Fitting a minibinder to a MarR-type protein

How does a small helical protein grip a surface that mixes oily side chains with charged ones? Hydrophobic patches need partners of matching shape, while arginines and glutamates need to stay wet or find a polar counterpart. That was the problem posed by an HTH marR-type domain-containing protein from Limimaricola. All the structures here were computed, and the outcomes are assessments of those modelled interfaces, not measurements.

Target sequence: MTSHAAELTDLRADFVERLGVLAQAEGGSRNAGRLFGLLAFEGRAMTAAEIAEALRIGRSSVVEGAKYLETHGMSRRLGRKGQRQDEFELTPSVLPALQNWIRARRAAVCREFDEIISALPDEAGDTRERLESFARFHRRIEAAIASAQDETSRQ

Starting binder, 67 residues: SSEFSKFSKDELAIIIEIFKDEIKEYKSLLKKLKKFNVSSQPIFFAEAVIKDLKLYLKLAKEAYKNS

Modelled complex:
């Protein structure tokens, strides 16, 4: 396998996972965020079968993620004459959703620390204390970022 | 003054390095996205993240200088 093709596959996976994490940080579905990232990366309509294969998820998870995106006006379902499978694509009006997810980026970092801390065994007291201190530091950074974003919006 | 002024000078030095590293990471992503001629939405994503990080870096550096 050429390194070019493998590099492109890795890039797609990286982008998809970044969007999943950002959607989850906004209080949305990680699965819907991954679906959004895939459709954005490929820049074309895709069938549920193609999406399921690309994301390595079940067809029911594809339908659930697609429903979430449709409900929020981010994607639409296409029916084609003579085709048995519907296709899904992003709507032209996705830029505001993308911007909101970008702004949730620091919250995603804080969530990752909280998840690691919650999974620590009781015996990991020194490690827990160290990670909790780092998480608090990142929350202070998030607050400063949020303040900067608010000032920019008011201008 | 920004909320970054509430950090100590040592804390701001760490914050500045965090933002610099994140900018480098997203610039690397953007370069790859452009190399493979992917659609415009991933490129917009990377460019918007870099723009935001540069603002935060600027504010952190200003606070560092004044601390």
């Amino acid at each position: 396998m050429t390194s070019h093709a493998a590099e492109l596959t890795d890039l797609r996976a990286d982008f998809v996972e970044r969007l999943g994490v950002l959607a989850q940080a906004e209080g949305g579905s990680r699965n819907a965020g991954r679906l959004f990232g895939l459709l954005a990366f490929e820049g074309r309509a895709m069938t549920a079968a193609e999406i399921a294969e690309a994301l390595r998820i079940g067809r029911s998870s594809v339908v659930e993620g697609a429903k979430y995106l449709e409900t929020h006006g981010m994607s639409r379902r296409l029916g084609r004459k003579g085709q048995r499978q519907d296709e899904f694509e992003l709507t032209p009006s996705v830029l505001p959703a993308l911007q909101n997810w970008i702004r949730a980026r620091r919250a995603a970092v804080c969530r990752e620390f909280d998840e690691i801390i919650s999974a620590l065994p009781d015996e990991a007291g020194d490690t827990r204390e160290r990670l909790e201190s780092f998480a608090r530091f990142h929350r202070r950074i998030e607050a400063a970022i949020a303040s900067a974003q608010d000032e920019t919006s008011r201008q | 003054s920004s909320e970054f002024s509430k950090f100590s000078k040592d804390e701001l030095a760490i914050i500045i390095e965090i933002f610099k590293d994140e900018i480098k990471e997203y610039k690397s992503l953007l370069k790859k996205l452009k190399k493979f001629n992917v659609s415009s939405q991933p490129i917009f994503f990377a460019e918007a993240v870099i723009k935001d990080l540069k603002l935060y870096l600027k504010l952190a550096k200003e606070a560092y200088k004044n601390s």

Each candidate made paired replacements in the binder and was compared with the best design so far, initially this starting sequence.

1. E11R/F19A changed the binder's first helix, where E11 touched target F137 and formed a salt bridge with R140, and F19 lay against target I141 and I145. The pair was predicted to destabilize the complex severely. No reliable binding arrangement emerged. Setting arginine against arginine and removing a hydrophobic ring could each have contributed.

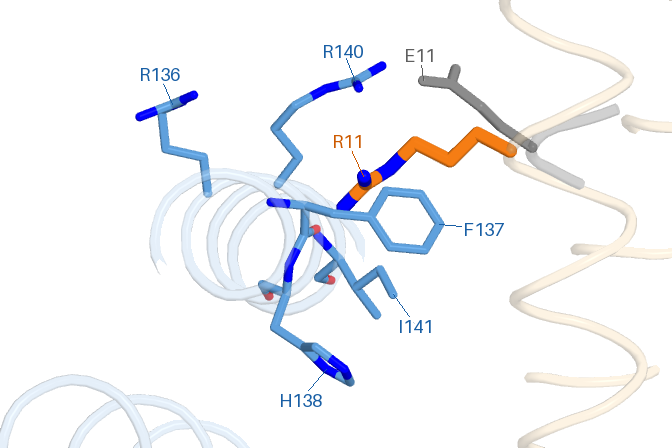
E11R overlaid on the earlier design's pose near target F137 and R140, with the old side chain gray, the new one orange and target residues blue. These views use one predicted model apiece and draw its polar contacts as dashes; the description keeps to bonds found in a majority of the models.

2. In F7Q/P42Y, the original loop residue F7 contacted target F137, R140 and I141, while P42, in the second helix, met target F15, A40 and F41. Binding was predicted to diminish sharply. The model could not place the binder with confidence. Glutamine probably suited the oily patch poorly, and tyrosine may have crowded proline's niche.

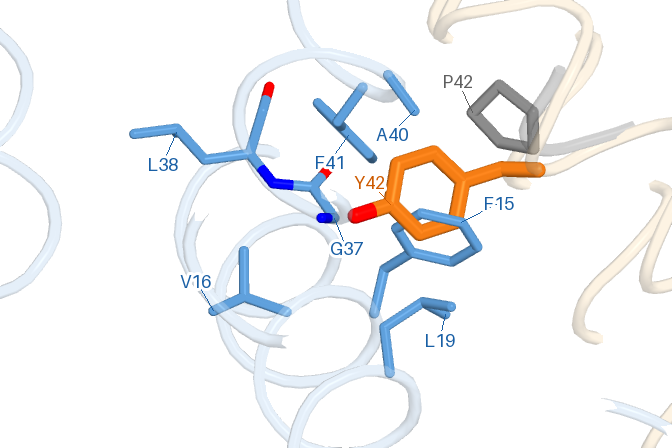
P42Y overlaid on the earlier design's pose beside target F15, A40 and F41.

3. E25W/F45V replaced a glutamate paired with target R18 and a phenylalanine nestled among target F15, L19, L22, L98 and I102. This was predicted to be strongly deleterious. The binder shifted, W25 leaned on R18 without a salt bridge, and V45 reached only L98. Valine was likely too small for this hydrophobic pocket, though the lost charge may also have mattered.

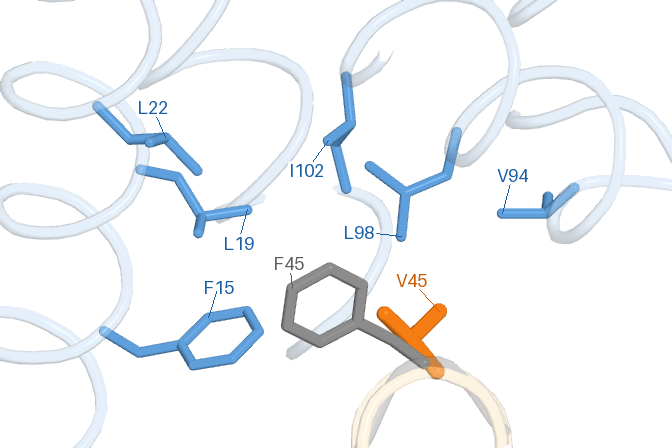
F45V among target F15, L19, L22, L98 and I102.

4. Y56L/L59M altered the second helix. Y56 rested against target I145, A148 and Q149, hydrogen bonding to the last, whereas L59 just grazed A148. The candidate was predicted to destabilize the complex substantially. M59 made firmer contact with A148, but L56 retained only I145, suggesting that leucine could not cover this surface as a ring did.

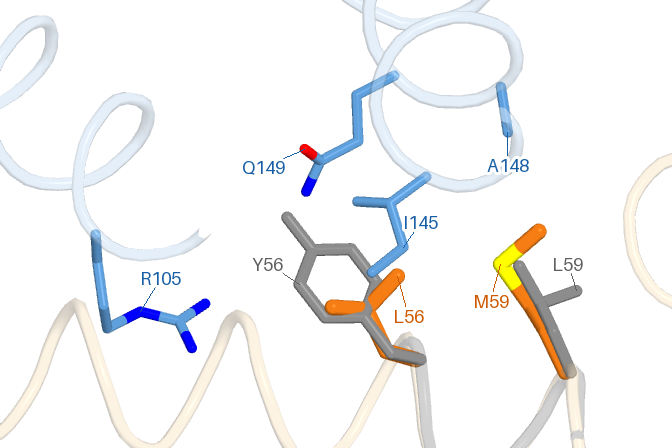
Y56L/L59M near target I145, A148 and Q149.

5. Before F36I/S39A, binder F36 lay across target H4, E7, L8 and L11, and loop residue S39 hydrogen bonded to the backbone of target A40. A large drop in binding was predicted. I36 lost E7, and A39, lacking a hydroxyl, only brushed the target. Reduced coverage at both positions was a plausible cause.

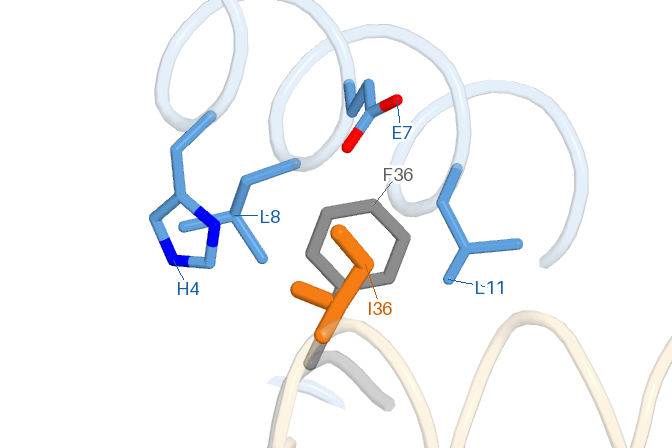
F36I beside target H4, E7, L8 and L11.

6. S39M/P42W put larger side chains where serine had bonded to target A40 and proline had touched target F15, A40 and F41. The replacements were predicted to be highly deleterious. M39 reached target F15 and F41, and W42 met target F15, F36 and A40. However, the binder moved, and its E25 and Y26 lost their polar links to target R18. The added bulk may have levered it out of position.

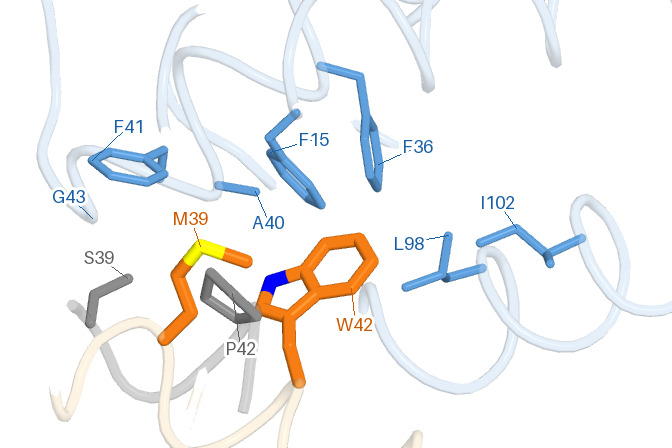
S39M/P42W near target F15, F36, A40 and F41.

7. E22Q/F36L changed the glutamate bridging target R105 and R106, along with the ring covering target H4, E7, L8 and L11. Together they were predicted to diminish binding greatly. Q22 made no lasting contact, and L36 missed H4. Glutamine has glutamate's shape without its charge, which was probably what held the arginines.

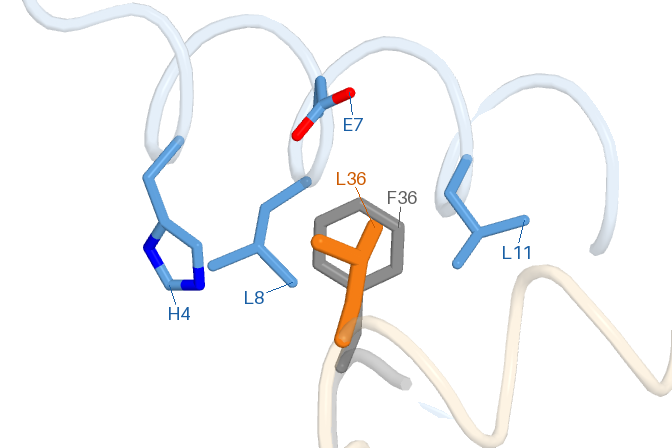
F36L against target H4, E7, L8 and L11.

8. E11H/E25Q exchanged the binder glutamates that formed salt bridges with target R140 and R18, respectively. The result was predicted to destabilize the complex markedly. H11 preserved the old contact with target F137, but both bridges disappeared and Q25 found no stable partner. These arginines appeared to prefer acidic neighbors to merely polar ones.

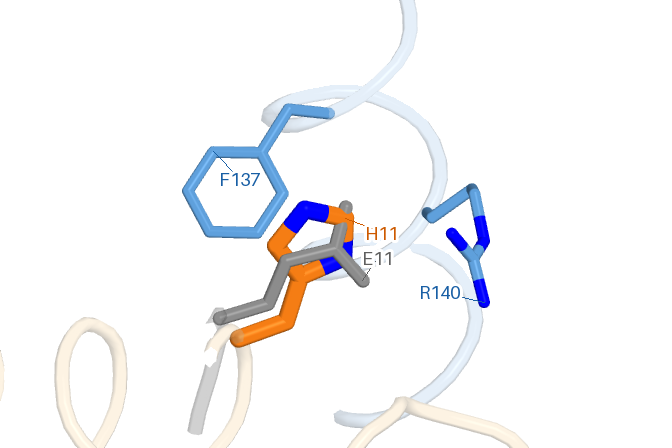
E11H next to target F137 and R140.

9. With F7M/L33P, the outgoing F7 had touched target F137, R140 and I141, and L33 had touched target L11 and F41. The predicted effect was severely deleterious. No trustworthy complex was obtained. Proline may have disrupted the first helix, since it cannot donate a backbone hydrogen bond, so methionine could not be judged separately.

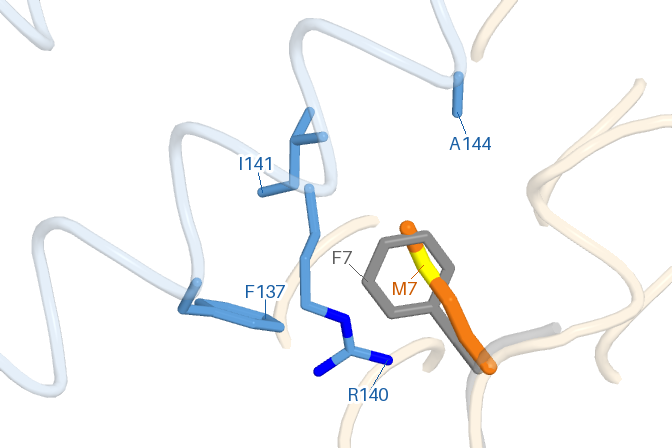
F7M overlaid on the earlier design's pose near target F137, R140 and I141.

10. E22S/P42S placed serines at the position paired with target R105 and R106 and the one adjoining target F15, A40 and F41. Predicted binding diminished considerably. S22 had no persistent contact, and S42 kept only F15. Besides the lost charge, this hinted that proline's compact nonpolar ring fitted its site better than either smaller or larger side chains.

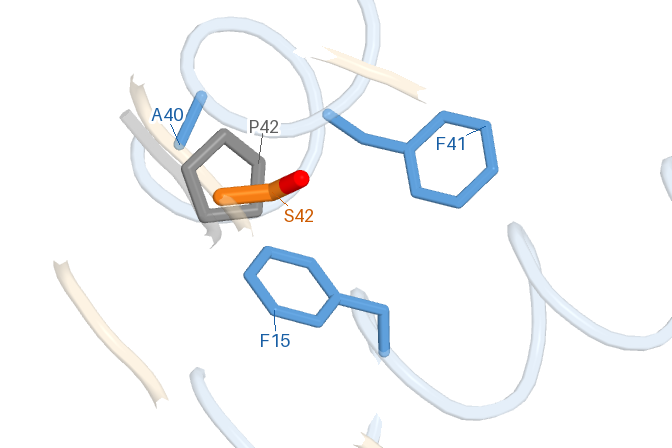
P42S beside target F15, A40 and F41.

11. K32E/L33A involved neighbors in the first helix, both touching target L11, with L33 also reaching target F41. They were predicted to destabilize the complex greatly. E32 and A33 only skimmed L11, and the F41 contact vanished. Lysine's long hydrocarbon stem and leucine's branched tip had probably shielded this patch more effectively.

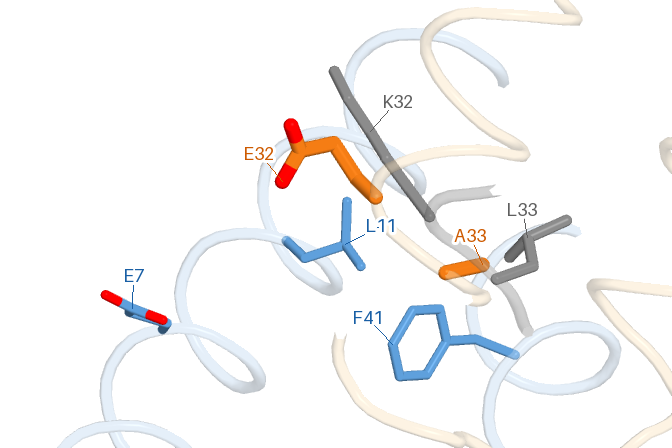
K32E/L33A near target E7, L11 and F41.

12. K32L/V49A swapped the lysine lying against target L11 and the second-helix valine contacting target I102. Here the prediction was for sharply diminished binding. The binder's placement was too uncertain to read contacts from. Alanine may have left a gap, while leucine removed a positive charge near target E7 and D14.

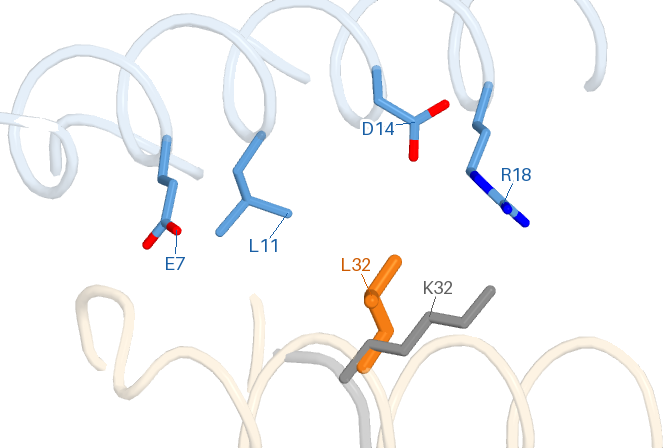
K32L near target E7, L11 and D14.

13. Q41T/Y56F changed binder Q41, which only brushed target A40 and nearby hydrophobic residues, and Y56, which covered target I145, A148 and Q149 and hydrogen bonded to Q149. This was predicted to stabilize the complex, and it became the best design so far. T41 settled against A40, F56 preserved the ring's contacts, and binder D52 took over hydrogen bonding to Q149. The shorter threonine may have fitted more snugly, but neither replacement was tested alone.

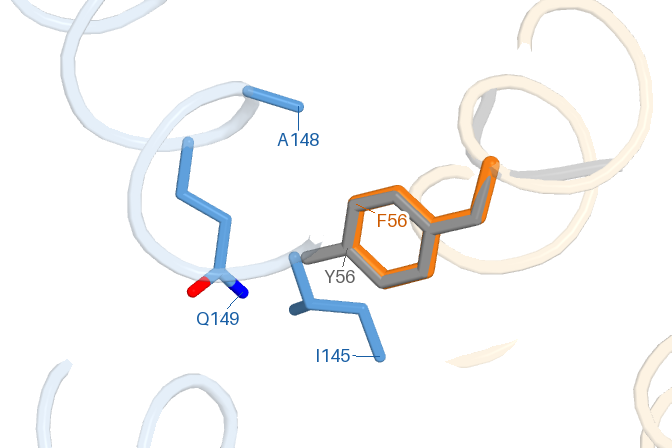
Y56F against target I145, A148 and Q149.

14. Building on that design, E3M/F56Y replaced a loop glutamate touching target A144 and S147 and restored the hydroxyl to the ring beside target I145, A148 and Q149. The combination was predicted to be roughly neutral and was not kept. M3 contacted target A144, I145 and A148. Y56 regained its bond to Q149 but covered less surface, and binder D52 lost its own bond, so gains and losses may have cancelled.

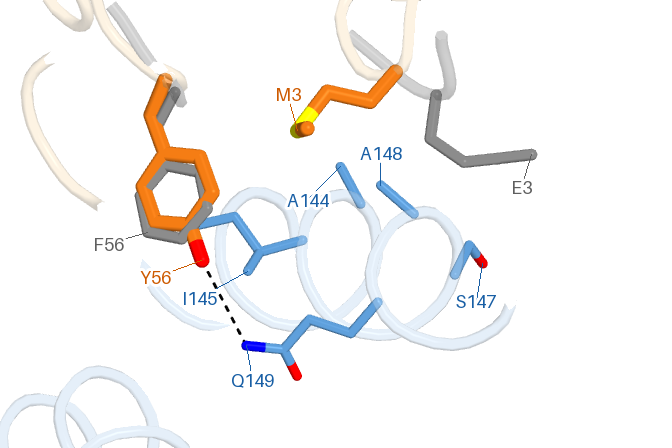
E3M/F56Y near target A144, I145, A148 and Q149.

15. F4W/F36S replaced binder phenylalanines, one in a loop beside target A144 and the other across target H4, E7, L8 and L11. The changes were predicted to be deleterious. W4 added contact with target I145, but S36 scarcely reached L8 and L11, and binder K35 lost its salt bridge to E7. As with isoleucine and leucine, losing the ring at position 36 seemed the likely cost.

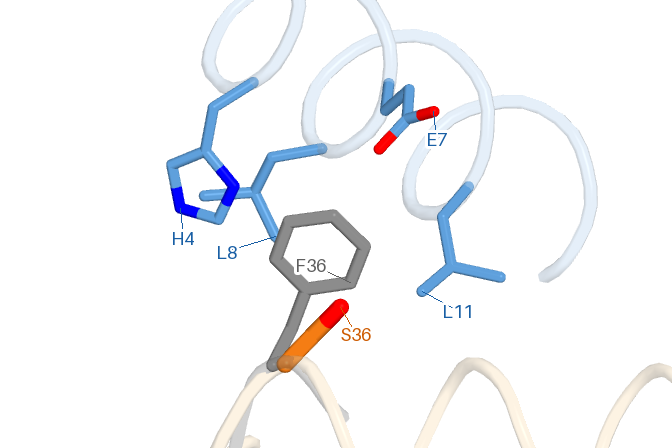
F36S beside target H4, E7, L8 and L11.

16. S39P/S40E sat at the entrance to the second helix, where S39 hydrogen bonded to target A40's backbone and S40 had no regular target contact. The pair was predicted to boost binding and became the best design so far. P39 rested against target F41 and G43, while E40 stayed clear of the target. Proline may have stiffened the loop in a way alanine and methionine could not, and glutamate often stabilizes a helix's beginning.

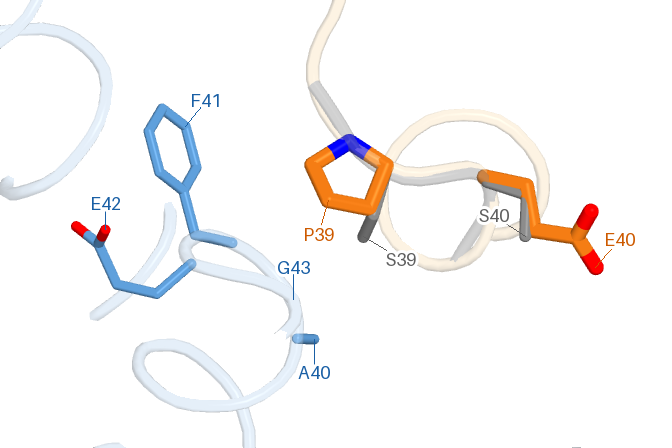
S39P/S40E near target A40, F41 and G43.

17. L33D/P39E introduced acids where leucine had contacted target L11 and F41, and the new proline had met target F41 and G43. This was predicted to destabilize the complex severely, and it was discarded. No dependable binding geometry remained. Burying charges against a hydrophobic patch would probably have been costly.

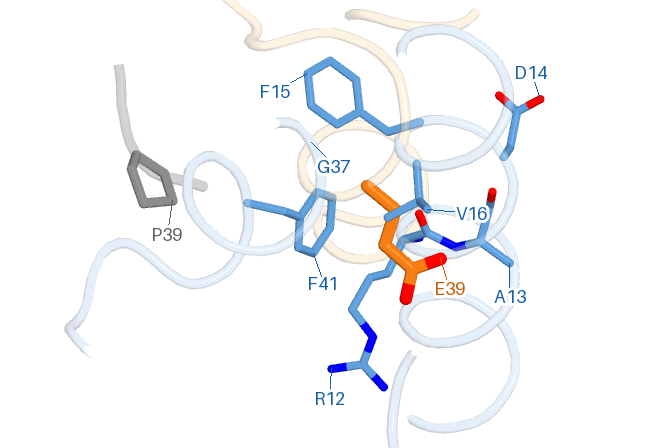
P39E overlaid on the earlier design's pose near target F15 and F41.

The best design overall was candidate 16, carrying S39P/S40E/Q41T/Y56F, and it was predicted to bind far better than the start.

Final sequence: SSEFSKFSKDELAIIIEIFKDEIKEYKSLLKKLKKFNVPETPIFFAEAVIKDLKLFLKLAKEAYKNS

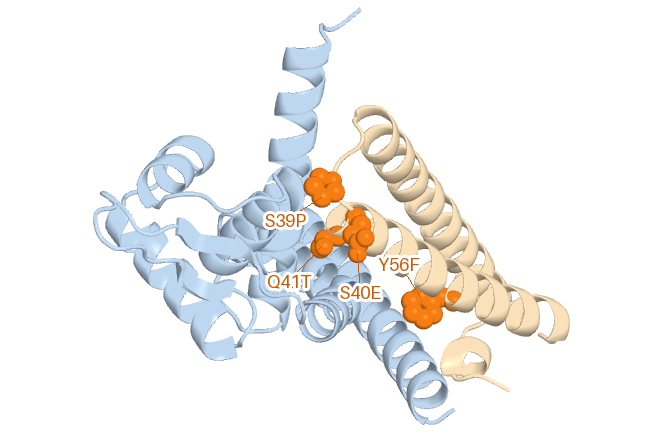
The final complex, with the target pale blue, the binder pale orange and side chains that differ from the start as orange spheres.

Because replacements came in pairs, individual preferences remained inferences. The predictions favored broad hydrophobic coverage: binder F7 and F19 around target F137, I141 and I145, binder F45 in the pocket between target F15 and I102, and binder L33 and F36 over target L11. Position 56 suited an aromatic ring, with no clear need for a hydroxyl. They also favored acids at binder positions 11, 22 and 25, facing target R140, R105/R106 and R18.

Near target A40 and F41, the modelled preference was for compact binder side chains: P39, T41 and P42. The changes to avoid were shrinking the hydrophobic anchors, neutralizing or reversing the salt-bridging glutamates, crowding position 42, and putting charge or proline at position 33.